Designing a small binder against a LysR family regulator

A lysine, long and positively charged, stands among the leucines, valines and isoleucines of a helical surface on our target, a LysR family transcriptional regulator from Paenibacillaceae. Beside that surface runs a loop bearing a tyrosine and a phenylalanine. The binder is a helical miniprotein of 63 residues. All structures and binding outcomes here come from computation, and none from measurement.

Target sequence: MSIWLIGSLEGGYFVELRQLEYFIQICKSGSFTKAKEELGVTQPTLSQQIRVLEDENNIPLFDRVNRGVEVTEAGKVLLNKGNAIMELLEEVRNEIHNRRHKTIESISIGC

Starting binder: SPEDEIEILLQELFVEIARENPPVAEVILRALKKFYERNGGSPATREAFEEAVRRIEEIARAA

Each variant carries two binder mutations and is compared with the baseline, the best design so far.

Variant 1. What follows from E to I at position 16 and R to S at position 19, both in helix 1? Result: Predicted binding is essentially unchanged, and the baseline stays. Binder E16 lies against target F14, whereas isoleucine only grazes target V15. Serine gives up the arginine's contact with target W4. Neither original contact appears essential.

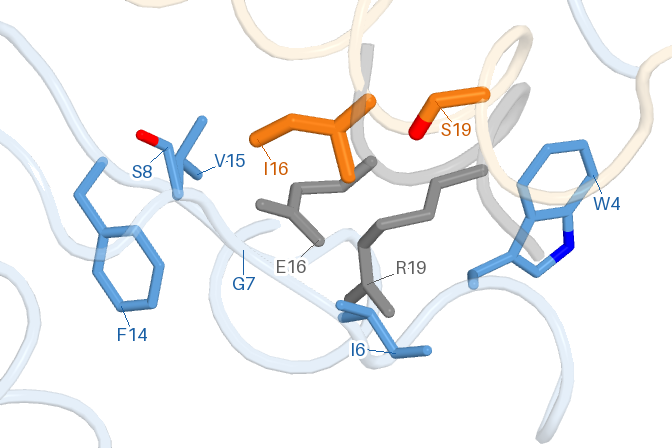
E to I at 16 and R to S at 19 near target W4, F14 and V15, with old side chains gray, new ones orange and target residues blue. Here and below, any dashes link polar atoms that lie close in one sampled model; a bond that most other predictions lack is treated as absent in the text.

Variant 2. How does the binder fare with E to V at position 16 and F to M at position 35? Result: It comes out behind in the prediction and is dropped. Binder F35, in helix 2, rests on target K81 and I85, while methionine keeps only I85. Valine loses target F14, as isoleucine did without penalty, so suspicion falls on the missing aromatic ring.

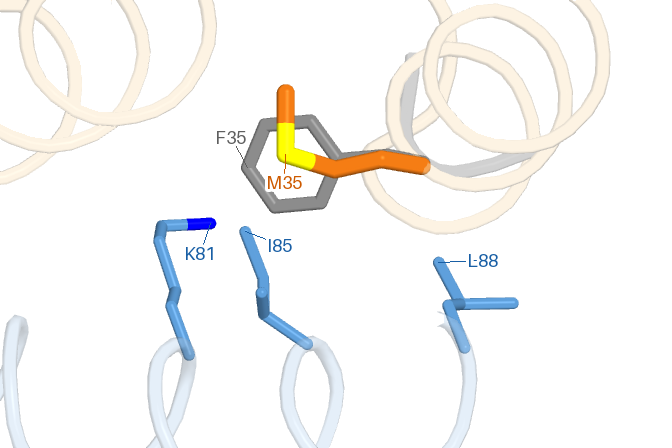
F to M at 35, with target K81, I85 and L88.

Variant 3. What about L to D at position 10, in helix 1, and V to H at position 27, in helix 2? Result: This variant is far less likely to bind, by the model, which cannot place it reliably. In the baseline, L10 nestles against target L78, K81 and I85, and V27 against target V92 and E95. Burying a charged aspartate among nonpolar groups is probably costly, though histidine may contribute.

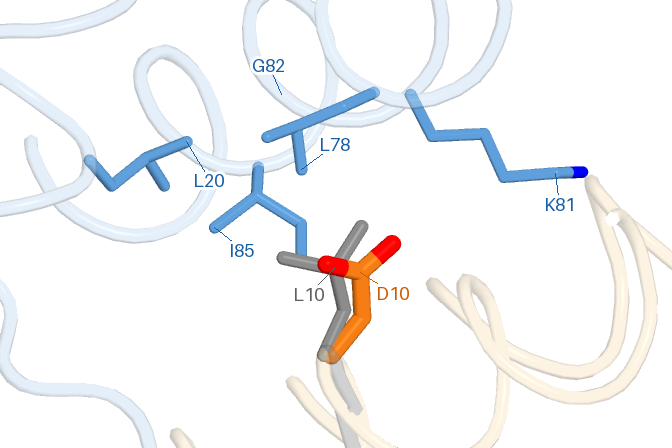
L to D at 10, overlaid on the baseline pose, with target L78, K81 and I85.

Variant 4. What is the effect of L to M at position 10 with R to K at position 55? Result: Predicted binding is greatly reduced. Methionine retains target L78 and I85 but loses K81, which forms a salt bridge with binder E7. Position 55, in helix 3, has no lasting target contact either way. Leucine's branched shape may matter, although these modest contact changes hardly explain so large a drop.

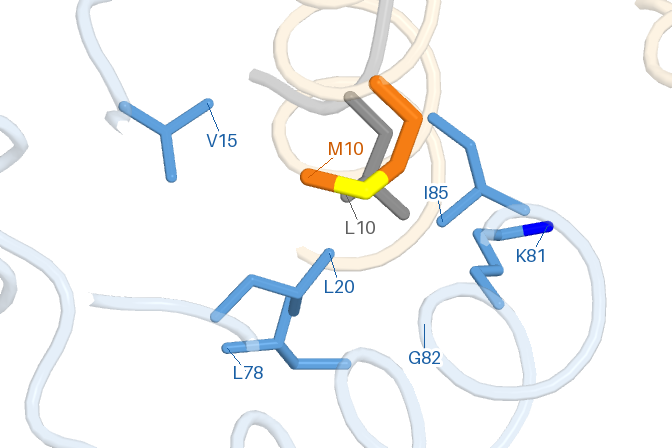
L to M at 10, with target L78, K81 and I85.

Variant 5. In helix 1, what comes of E to T at position 7 and L to D at position 9? Result: The pair is computed to be strongly unfavorable. Threonine gains a hydrogen bond to target K81, but aspartate trades leucine's contacts with target Y13 and V15 for F14. Binder I8 also loses target Y13. A short, charged side chain probably suits this nonpolar part of the loop poorly.

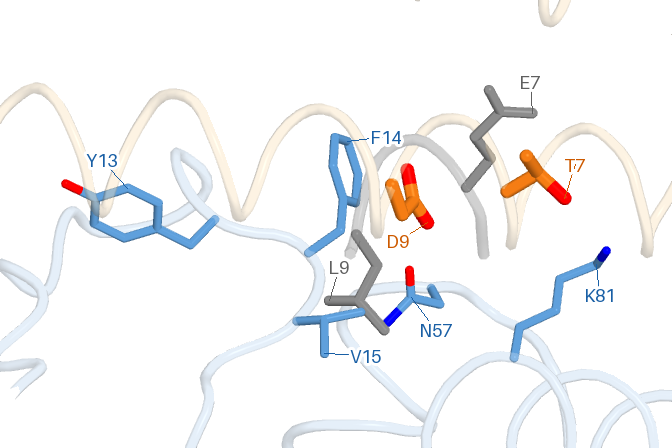
L to D at 9 and E to T at 7, with target Y13, F14, V15 and K81.

Variant 6. What happens with L to A at position 13 and A to G at position 31? Result: The variant falls far behind in the prediction, with no dependable bound arrangement. Binder L13, in helix 1, normally covers target V15, E16 and L17, while binder A31 just brushes target L88 and V92. Alanine removes much nonpolar surface and glycine can loosen helix 2, so either could be responsible.

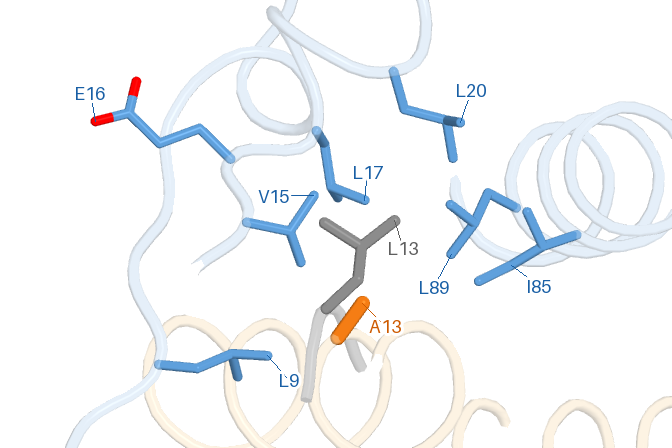
L to A at 13, with target V15, E16 and L17.

Variant 7. And L to Y at position 13, together with A to R at position 31? Result: The model rates binding much less likely and finds no trustworthy placement. Tyrosine may crowd target V15 and L17, and arginine brings bulk and charge near target L88 and V92. Both explanations remain conjecture.

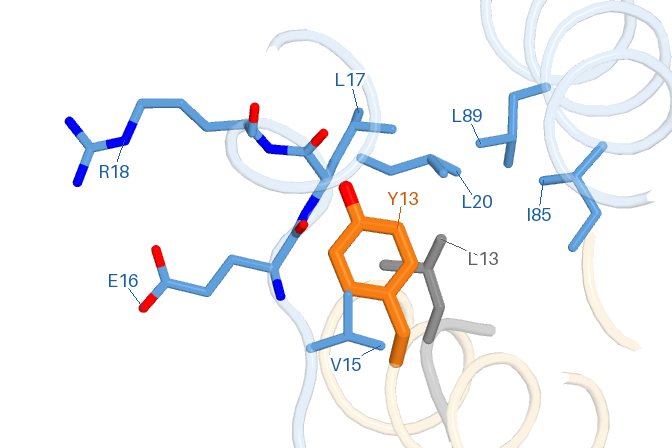
L to Y at 13, overlaid on the baseline pose, with target V15, E16 and L17.

Variant 8. Early in helix 1, what do E to S at position 5 and I to A at position 6 do? Result: They sharply reduce predicted binding. Binder I6 spans target I59, V77 and L78, whereas alanine reaches only V77. Serine touches target W4, replacing glutamate's faint contacts with Y13 and I59. The uncovered hydrophobic patch is the likelier cause.

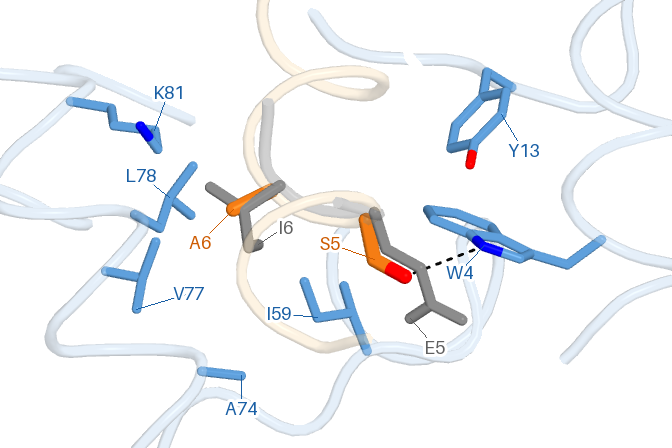
I to A at 6 and E to S at 5, with target W4, I59, V77 and L78.

Variant 9. Where do R to W at position 19 and R to I at position 55 leave the design? Result: About level in the prediction, so the baseline stands. Tryptophan lies against target W4 just as arginine does, and position 55 still makes no sustained contact. Both positions seem tolerant.

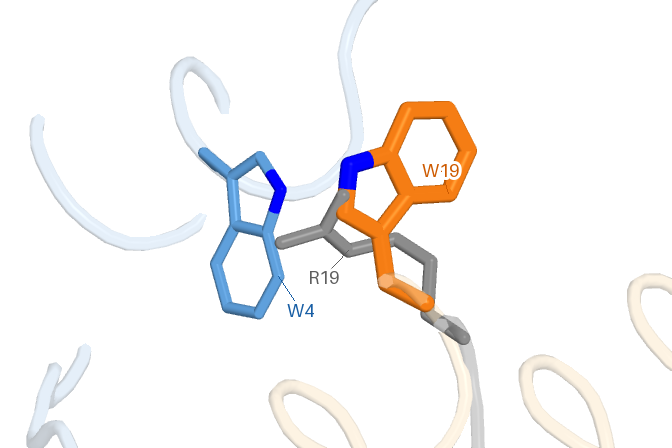
R to W at 19, with target W4.

Variant 10. How does L to Y at position 10 perform alongside R to L at position 38? Result: The combination is computed to be highly unfavorable. Tyrosine keeps leucine's partners, reaches target L20 and hydrogen bonds to the backbone of target L78. However, binder L13 loses target E16 and L17, and position 38, in helix 2, loses target L88. The larger ring may displace its neighbors, cancelling the value of its added contacts.

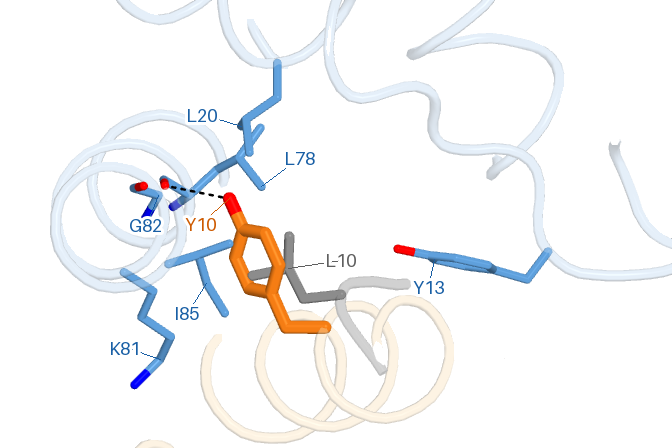
L to Y at 10, with target L20, L78, K81 and I85.

Variant 11. What do L to M at position 13 and F to V at position 35 bring? Result: Predicted binding drops steeply. Methionine keeps target V15 and L17, exchanging E16 for L20. Valine touches target I85 but loses K81, echoing variant 2. Shrinking position 35 plausibly hurts, though the two effects cannot be separated.

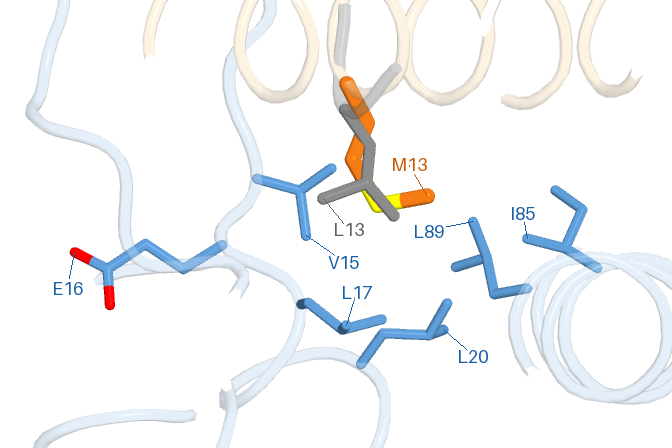
L to M at 13, with target V15, E16, L17 and L20.

Variant 12. What changes with V to A at position 24 and R to Q at position 55? Result: The model sees no real difference, and the baseline is retained. In the loop after helix 1, alanine keeps valine's contact with target I96 and loses R99, apparently at little cost. Glutamine makes no lasting contact with the target.

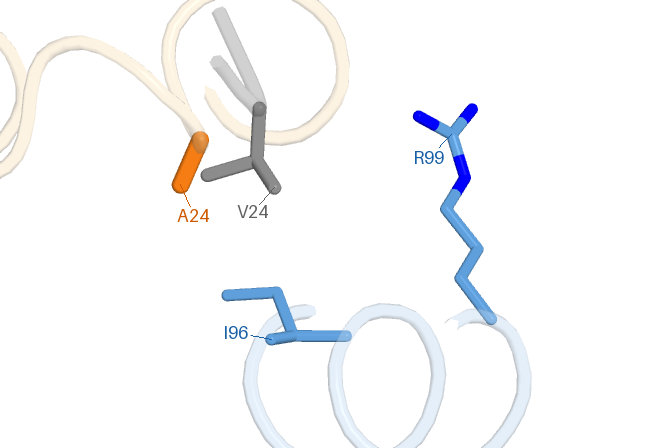
V to A at 24, with target I96 and R99.

Variant 13. In helix 1, what is the effect of L to M at position 9 and F to L at position 14? Result: The variant comes out ahead in the prediction and becomes the baseline. Methionine keeps target Y13 and V15 and extends to N57 and L78. Leucine keeps target I85 and adds L89, while binder R38 gains a salt bridge with target E87. Both new side chains stay nonpolar and may fit more closely, but neither is tested alone.

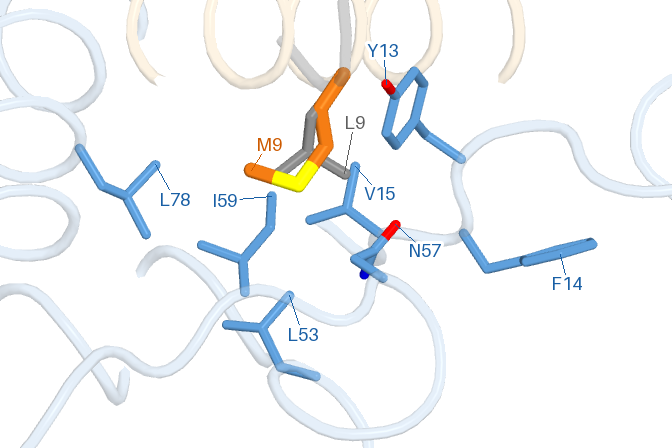
L to M at 9, with target Y13, V15, N57 and L78.

Variant 14. What about E to L at position 3, near the start of helix 1, and L to R at position 10? Result: Binding becomes far less likely, by the model, and the binder's placement is uncertain. Baseline E3 touches target V77. Arginine at 10 would put positive charge amid target L78 and I85 and beside K81, plausibly a poor match. Every replacement for binder L10 has accompanied a large predicted loss.

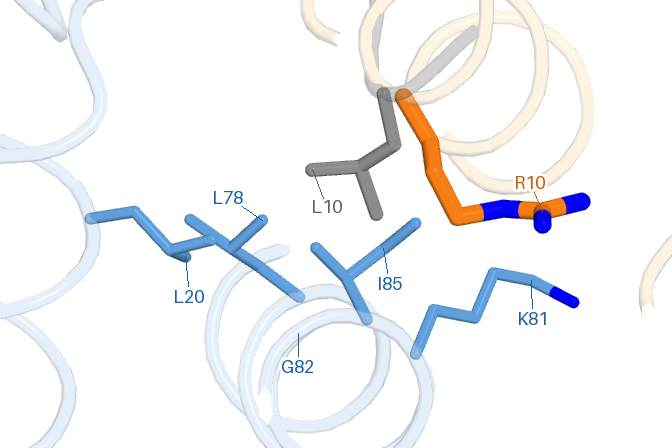
L to R at 10, overlaid on the baseline pose, with target L78, K81 and I85.

Variant 15. How do E to Q at position 5 and E to R at position 16 turn out? Result: Predicted binding is improved, and both mutations join the baseline. Glutamine keeps contact with target Y13, adds I59, and hydrogen bonds to the backbones of target G12 and N57. Its amide can donate hydrogen bonds, which a charged glutamate cannot. Arginine reaches target F14, where this baseline's glutamate has no stable partner, and binder E7 pairs with target K81. Either mutation could carry the gain.

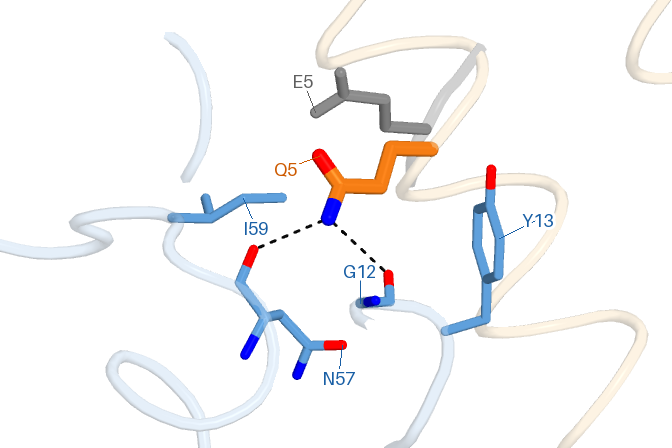
E to Q at 5, with target G12, Y13, N57 and I59.

Variant 16. What comes of E to M at position 12, in helix 1, and L to R at position 13? Result: The pair is computed to be unfavorable and is set aside. Methionine loses a marginal contact with target Y13. Arginine leaves target V15 and L17 for L53, hydrogen bonds to Q19 and the E16 backbone, and forms a salt bridge with E56. The binder shifts, and its Q5 loses target Y13 and N57. The new polar contacts apparently fail to repay the lost fit.

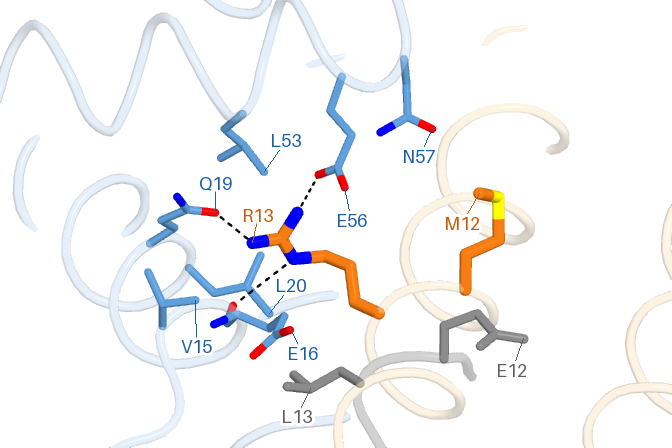
L to R at 13 and E to M at 12, with target V15, E16, Q19, L53 and E56.

Variant 17. What happens with R to Q at position 16 and F to L at position 35? Result: Predicted binding is greatly reduced. Binder F35 now covers target K81, A84, I85 and L88, while leucine holds only I85. Glutamine loses target F14, and binder E7 loses its salt bridge with target K81. The ring's breadth again seems important, though position 16 may share the blame.

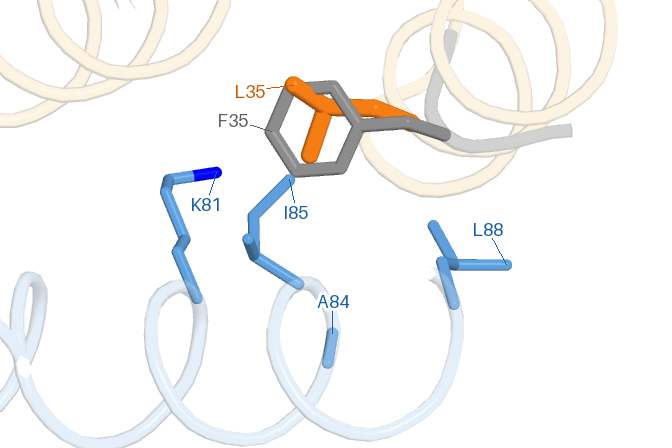
F to L at 35, with target K81, A84, I85 and L88.

Variant 18. How does the design respond to E to H at position 3 and V to N at position 27? Result: Predicted binding barely moves, and the baseline is kept. Histidine retains target V77 but gives up the salt bridge with K81. Asparagine still touches target V92 and now hydrogen bonds to E95. Both positions seem to accept polar substitutes.

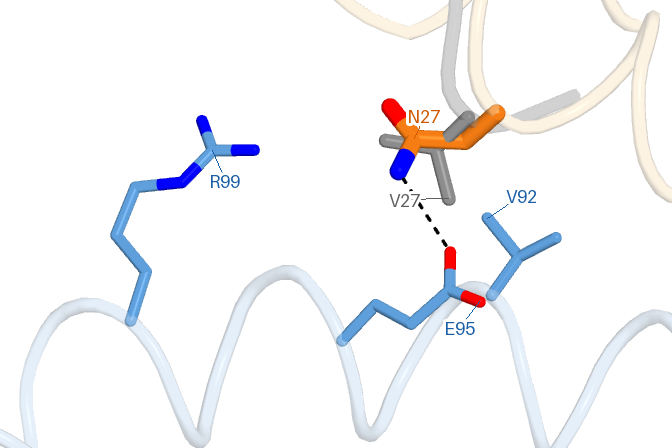
V to N at 27, with target V92, E95 and R99.

The best design overall is variant 15, which comes out far ahead of the start in the prediction and has a confidently modelled interface. It carries E to Q at position 5, L to M at 9, F to L at 14 and E to R at 16.

Final binder: SPEDQIEIMLQELLVRIARENPPVAEVILRALKKFYERNGGSPATREAFEEAVRRIEEIARAA

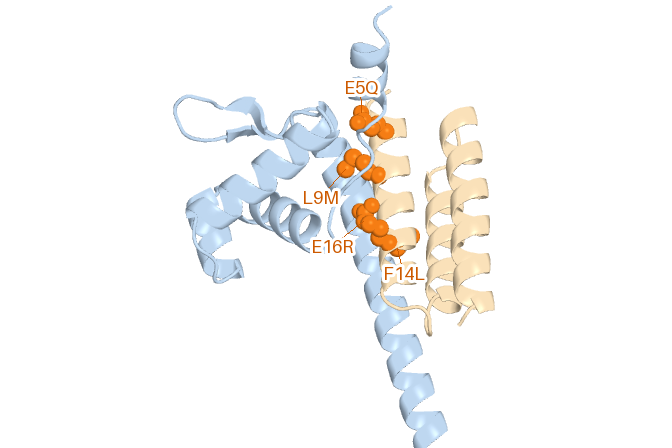
The final complex, with the target pale blue, the binder pale orange and side chains that differ from the start as orange spheres.

What does this target want? With the caveat that every mutation comes paired, the predictions favor a nonpolar core on binder helix 1: isoleucine at 6 against target V77 and L78, methionine at 9 against Y13 and V15, leucine at 10 against L78, K81 and I85, leucine at 13 against V15 and L17, and leucine at 14 against I85 and L89. From helix 2, they favor phenylalanine at 35, spread across target K81, A84, I85 and L88.

Around that core, the favored design uses glutamine at 5 to bond with the target backbone, arginine at 16 against target F14, and glutamates near target K81. Binder positions 3, 19, 24, 27 and 55 allow some freedom. The predictions discourage charge at 9, 10 or 13, smaller side chains at 6 or 35, and any of the tested replacements for leucine at 10 or 13, even those that add hydrogen bonds.